A lone arginine stood among the helices and loops of the binding site on the target, a ferritin-like domain-containing protein from Rhodobacterales. Every structure and effect described here was computed rather than measured, with outcomes resting on a model's assessment of the interface.

Target sequence: MATTVGTENTAEKLIENCILLEHDAIAAYDTVIERLDSAEYKAQVSAFRDDHHAHLDALRTLAEAHGVTPPTEGDMKQMLTTGKVKLADMMGDDASILRAMSTNESDTVSAYQHASENASLPAEMAGMVETALADEKRHKAWMESHSTAD

Starting binder sequence: MDKEEKNALTVLLIHAAFFQIKSHSFNEKLAEAIAAANDPSLSEEEKAEARFDLEFQLDALNSSAGYLSEALEEYKEAVRRRKAREKKKKHQ

Structure prediction before any mutation:
Amino acid sequence: MATTVGTENTAEKLIENCILLEHDAIAAYDTVIERLDSAEYKAQVSAFRDDHHAHLDALRTLAEAHGVTPPTEGDMKQMLTTGKVKLADMMGDDASILRAMSTNESDTVSAYQHASENASLPAEMAGMVETALADEKRHKAWMESHSTAD
Amino acid sequence: MDKEEKNALTVLLIHAAFFQIKSHSFNEKLAEAIAAANDPSLSEEEKAEARFDLEFQLDALNSSAGYLSEALEEYKEAVRRRKAREKKKKHQ
Repeated sequence: MATTVGTENTAEKLIENCILLEHDAIAAYDTVIERLDSAEYKAQVSAFRDDHHAHLDALRTLAEAHGVTPPTEGDMKQMLTTGKVKLADMMGDDASILRAMSTNESDTVSAYQHASENASLPAEMAGMVETALADEKRHKAWMESHSTAD
Repeated sequence: MDKEEKNALTVLLIHAAFFQIKSHSFNEKLAEAIAAANDPSLSEEEKAEARFDLEFQLDALNSSAGYLSEALEEYKEAVRRRKAREKKKKHQ
């Protein structure tokens, strides 16, 4: 089921939920980057994570302008660090990891597509939504092209 | 276990980890929303904000559950394909 993020009825809720989504995306990247074998793939996926951080920075500026306290990072890193959630050592090849990640990018594509069509989208947010949507489509396409190990 | 199975299992394990994380986050926000609903010192706006946070986590959990279910089915198919190949080789 695709996310409903991006369909919010107010600018404030839209900004808030996009921030939460970006935190989730970054946490997903943090979970898997160290498990990639290819140094080239680690570098590329890390660059994609940097794009998410740039989106988050833009959203925080919008939050300040709209009187929204930006949501902070969730518990995901702590759960992984404390061993509450573990990834098995029996990982498949890099393509399989990238396939799992491409579904997370589908959620961010959907959210920013929704935001771009949302009547509540503030004019000052339109530019970052356009950039973020393009970034997420590029991330997804790259991951899909490298996830069909077969 | 062959390569197809290992790869499908890896996808399954990653989505299982994401689901466990989202389940924990959802449970935390559910507890907060219940506490807010029962706290007479909170405004209706504060109670509504707690419900809004819970709705976000429910959406995230539901999406994660979908990905997990799909990954499980793909893993089951990979196992079936390997067993079929082994049975065919055994009868040759």

The 92-residue minibinder met the target with two helices. Each design was made from, and compared with, the best one so far, called the incumbent. All mutations were in the binder.

## Design 1: V11E and A17F

Introducing V11E and A17F into helix 1 increased the binder's predicted affinity. A17 had touched only target L87, whereas F17 also reached T31, L80, V85 and K86, apparently filling a largely nonpolar patch. E11 kept the valine's contact with target S96 and added a salt bridge to the arginine, R99. Either mutation could have contributed, and this design became the incumbent.

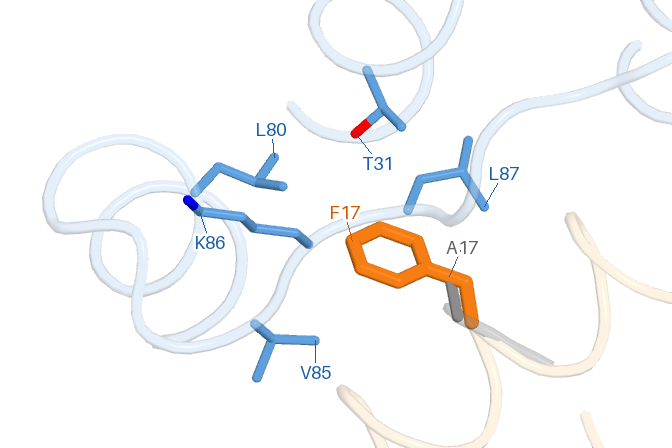
A17F beside target T31, L80, V85, K86 and L87, with the old side chain gray, the new one orange and target residues blue. The close-ups each come from a single predicted structure, whose polar contacts are dashed; the discussion ignores those that don't recur across predictions.

## Design 2: K6M and F17I

In the presence of K6M and F17I, modelled binding appeared diminished. M6 lay against target M91, as the lysine had. I17, however, retained only target L87 from the ring's partners, suggesting that this patch needed reach as well as hydrophobicity. The incumbent stayed.

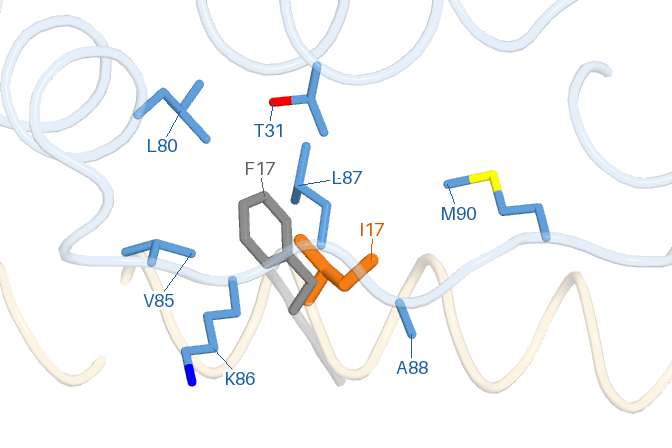
F17I with target T31, L80, V85, K86 and L87.

## Design 3: H24N and E28R

The H24N/E28R variant was predicted to be strongly affinity-lowering and was dropped. In helix 1, H24 had rested on target D75 and M79, but the smaller asparagine kept only M79. E28 had grazed target D75, while R28 merely brushed L20 and the region around E73. Binder F17 also lost target V85, K86 and L87, so the cost may have extended beyond the mutated positions.

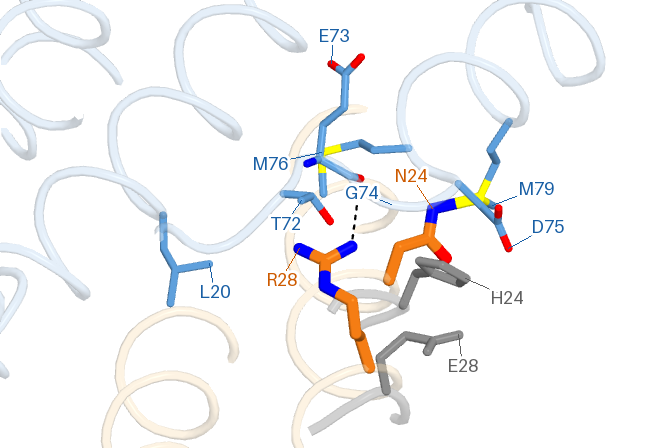
H24N and E28R near target L20, E73, D75 and M79, with the old binder laid onto the new pose.

## Design 4: E11D and F52K

E11D with F52K was flagged for a large predicted affinity loss. The shorter D11 still paired with target R99 but no longer packed against it or S96. In helix 2, F52 had covered target K13 and N17, whereas the lysine found no stable partner. Binder N7 and T10 also lost hydrogen bonds to the backbone of target D93 and G92. The salt bridge alone seemed insufficient, and the incumbent remained.

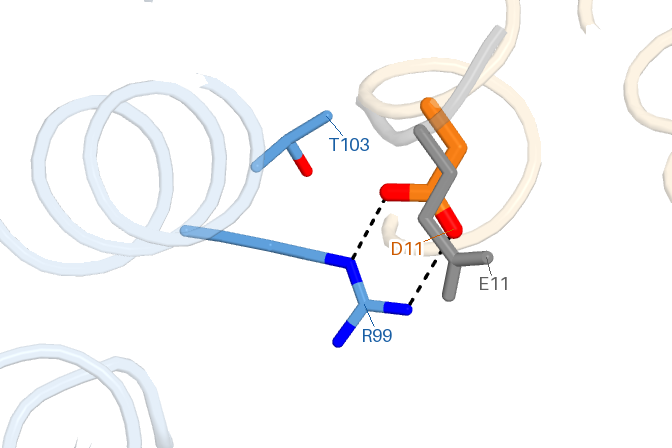
E11D near target R99 and T103, with the old binder laid onto the new pose.

## Design 5: F17A and E28K

For F17A with E28K, computed binding was lower. K28 turned a marginal contact with target D75 into a salt bridge, but A17 again touched only target L87. As with isoleucine, removing the ring stripped away packing, probably more than the new charge pair could repay. Neither mutation was kept.

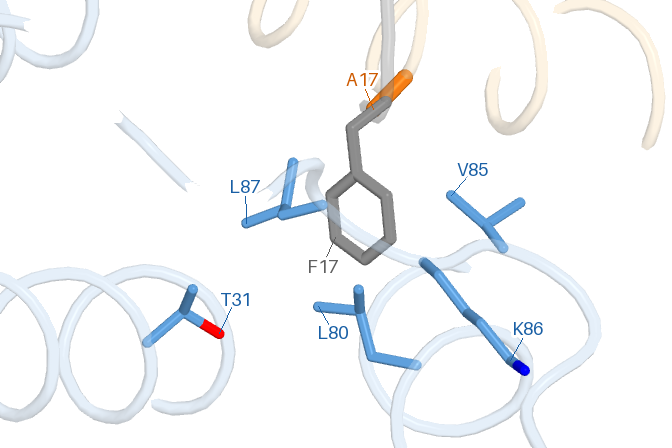
F17A with target T31, L80, V85, K86 and L87.

## Design 6: N7E and H15L

What N7E and H15L produced was weaker predicted binding. N7 had hydrogen-bonded to target D93, including its backbone, and packed against S96. E7 lost these contacts and placed a negative charge beside the aspartate. Since L15 preserved the histidine's packing on target A100 and T103, the glutamate was the likelier cause. The incumbent stood.

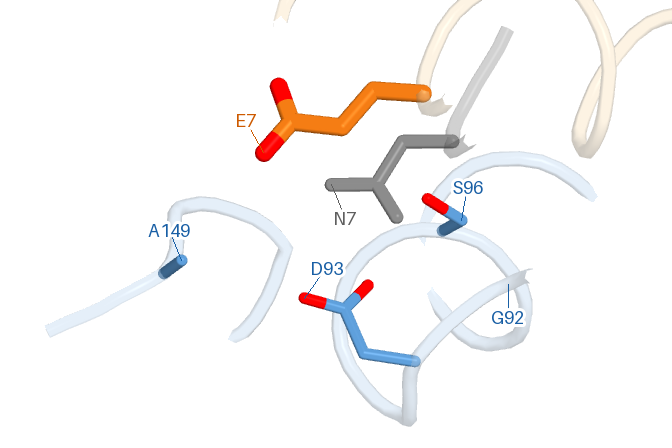
N7E with target G92, D93 and S96.

## Design 7: I14L and F56I

Introducing I14L and F56I raised the predicted affinity. L14 stayed on the nonpolar target residues I97 and A100 but left M90. In helix 2, I56 kept target V5 and exchanged N17 and L20 for E8. Elsewhere, binder F18 gained target A100, and binder E49 moved away from the like-charged target E16. The mutated residues' own contacts did not explain the gain, which may have reflected better overall seating. This design became the incumbent.

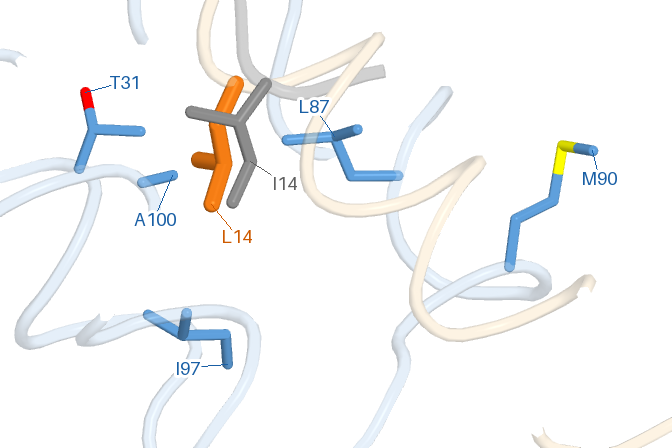
I14L among target T31, L87, M90, I97 and A100.

## Design 8: N7S and E28D

With N7S and E28D present, modelled binding appeared essentially unaffected. S7 gave up the asparagine's hydrogen bonds to target D93 but formed one to S96, suggesting that another neutral polar residue could serve here. Neither acid at position 28 held a lasting target contact. The incumbent was retained.

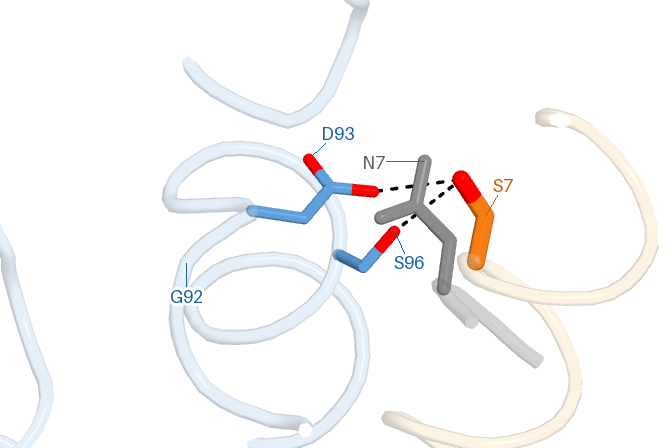
N7S with target G92, D93 and S96.

## Design 9: L13G and I56D

The L13G/I56D variant was predicted to lower affinity sharply. L13 had packed against target M90, whereas glycine, which lacks a side chain and tends to destabilize helices, only skimmed L87. D56 hydrogen-bonded to target T4 but abandoned V5 and brought its charge close to E8. Both mutations removed nonpolar packing, and neither was carried forward.

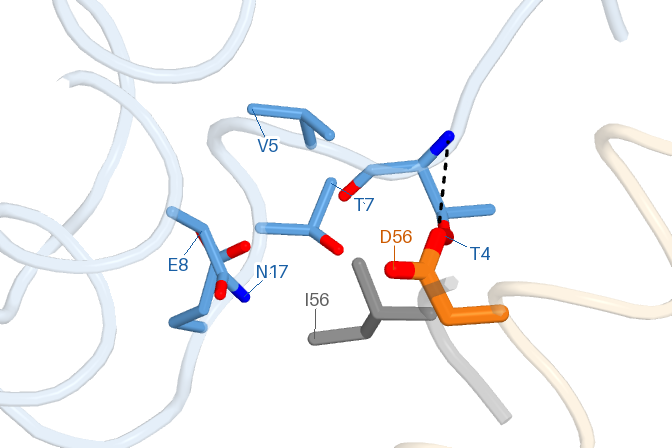
I56D near target T4, V5 and E8.

## Design 10: E11V and F52R

E11V with F52R was flagged as a probable no-change in predicted affinity. V11 still touched target S96 and R99, though it lost A100 and the salt bridge. R52 kept the phenylalanine's contact with target N9 and added hydrogen bonds to N9 and the T7 backbone. Either the bridge mattered little or these bonds offset its loss. The incumbent stayed.

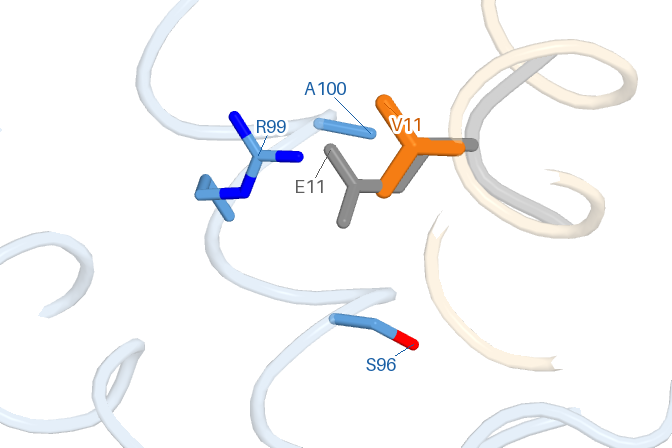
E11V with target S96, R99 and A100.

## Design 11: K29R and F52Q

For K29R with F52Q, computed binding held about steady. In helix 1, R29 reproduced the lysine's salt bridge to target E16, hydrogen bond to N17 and unfavorable proximity to K13, adding only contact with L20. Q52 hydrogen-bonded to target N9 instead of packing against it. Position 52 thus seemed not to require a ring. Neither mutation was adopted.

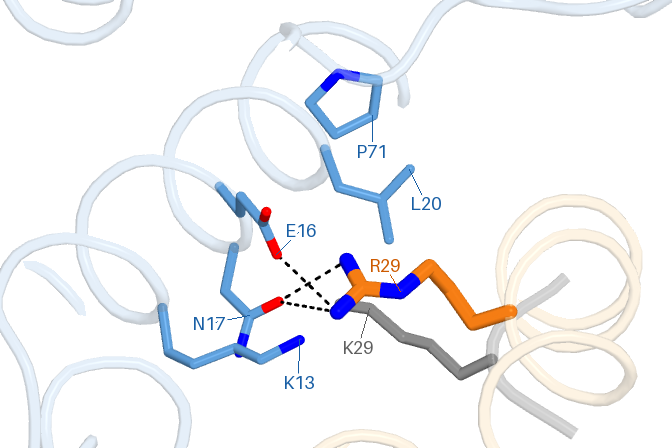
K29R near target K13, E16, N17 and L20.

## Design 12: F18Q and F52Y

F18Q and F52Y produced much weaker predicted binding. In helix 1, F18 had nestled among target A28, V32, A100, M101 and N104, and glutamine kept only N104. Y52 retained target N9 and added hydrogen bonds to T7, much as arginine had without evident penalty. Vacating the mostly hydrophobic pocket around F18 was therefore the more plausible cause, and the incumbent remained.

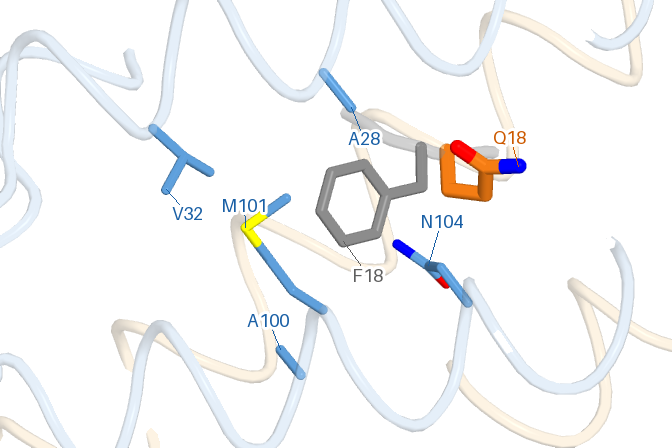
F18Q among target A28, V32, A100, M101 and N104.

## Design 13: I21V and I56D

Introducing I21V and I56D greatly decreased the predicted affinity. In helix 1, I21 had spanned target D24, A27, A28, M76 and L80, while the shorter valine kept only M76 and shifted toward D75 and M79. D56 again lost target V5 and sat near E8. Its presence in two poor designs implicated the aspartate, without clearing V21. Both mutations were discarded.

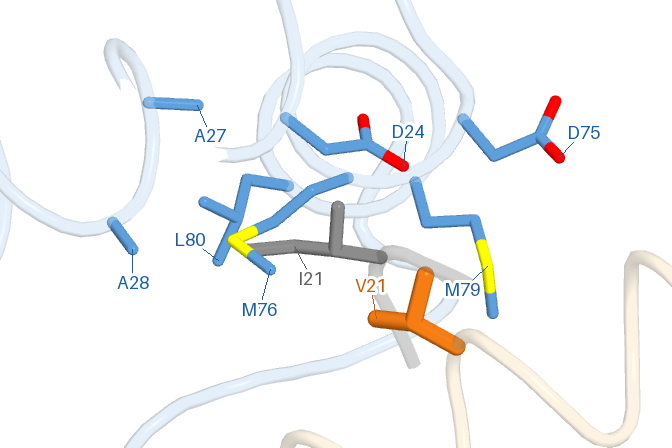
I21V with target D24, A27, A28, D75, M76, M79 and L80.

## Design 14: L9T and T10S

In the presence of L9T and T10S, modelled binding appeared little changed. T9 touched target M90, where the leucine had made no consistent contact. S10 packed against target M91 rather than G92 but preserved the hydrogen bond to the G92 backbone, so the hydroxyl probably mattered more than threonine's methyl group. The incumbent stood.

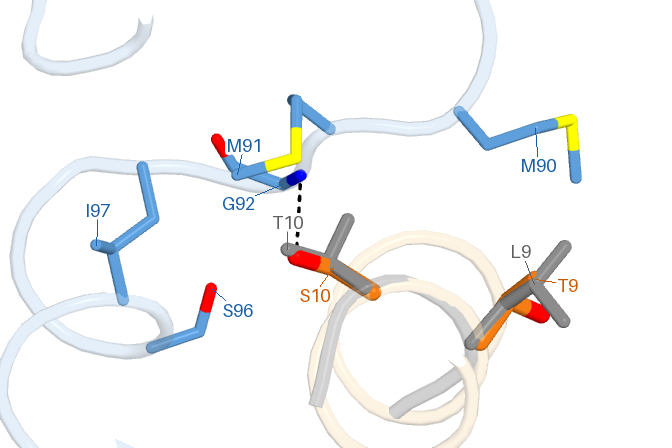
L9T and T10S beside target M90, M91 and G92.

## Design 15: S25R and Y67M

The S25R/Y67M variant was predicted to be affinity-enhancing. In helix 1, S25 had hydrogen-bonded to target D24, whereas R25 formed a salt bridge with it and reached L20. In helix 2, M67 gave up the tyrosine's packing and hydrogen bond with target D107, kept T103 and gained N104. Charge complementarity at D24 was a plausible benefit, although the mutations were not separated. This design became the incumbent.

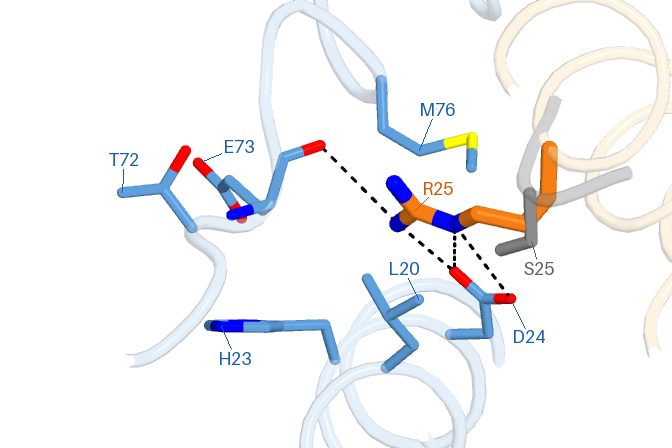
S25R near target L20, H23 and D24.

## Design 16: E11I and F18K

E11I with F18K was flagged for a steep predicted drop in affinity. I11 touched target R99 and A100 but lost S96 and the salt bridge. K18 left the phenylalanine's pocket to pair with target D107, the binder's pose shifted, and binder L14 lost target M90 and I97. Because valine had been tolerated at position 11, the emptied pocket was again the likelier cause. The incumbent was kept.

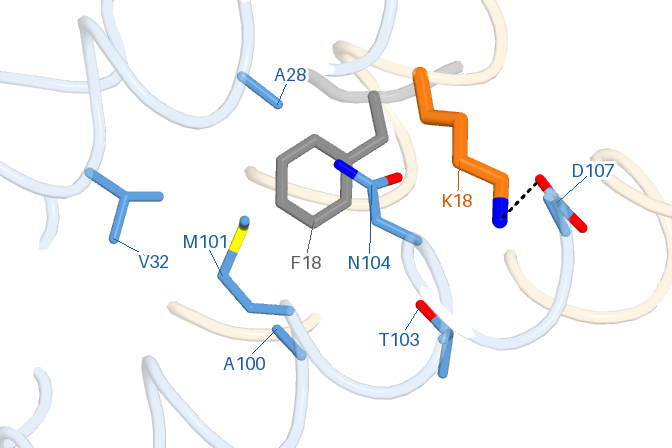
F18K with target A28, V32, A100, M101, N104 and D107.

## Overall result and target preferences

Design 15 was the best overall, carrying V11E, I14L, A17F, S25R, F56I and Y67M. Its interface was modelled with confidence, and its predicted binding was far better than that of the starting binder.

Final binder sequence: MDKEEKNALTELLLHAFFFQIKSHRFNEKLAEAIAAANDPSLSEEEKAEARFDLEIQLDALNSSAGMLSEALEEYKEAVRRRKAREKKKKHQ

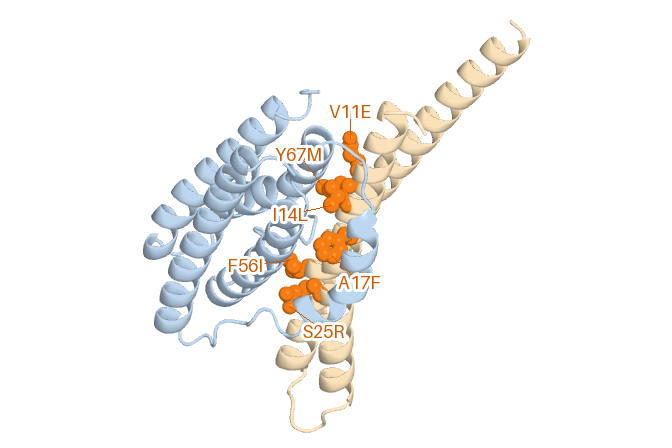
The final complex, with the target pale blue, the binder pale orange and side chains that differ from the start as orange spheres.

Since mutations came in pairs, preferences at single positions remained inferences. The predictions favored a nonpolar face on helix 1, led by two phenylalanines: F17 against target T31, L80 and L87, and F18 among target A28, V32, A100 and M101. Aliphatic L13, L14 and I21 flanked them, and I56 in helix 2 covered target V5.

Around this core, the predictions favored neutral hydrogen-bonding residues at binder positions 7 and 10, facing target G92, D93 and S96. They also favored arginine at 25 opposite target D24, together with methionine at 67 on target T103 and N104. Position 11 accepted glutamate or valine beside target R99, and position 52 tolerated arginine or glutamine.

The predictions argued against smaller side chains at binder position 17, polar or charged ones at 18, and acids at 7 or 56, near target D93 and E8. Designs that shortened residues 13, 21 or 24, or put a positive charge at 28, also fared poorly. No new salt bridge made up for losing F17 or F18.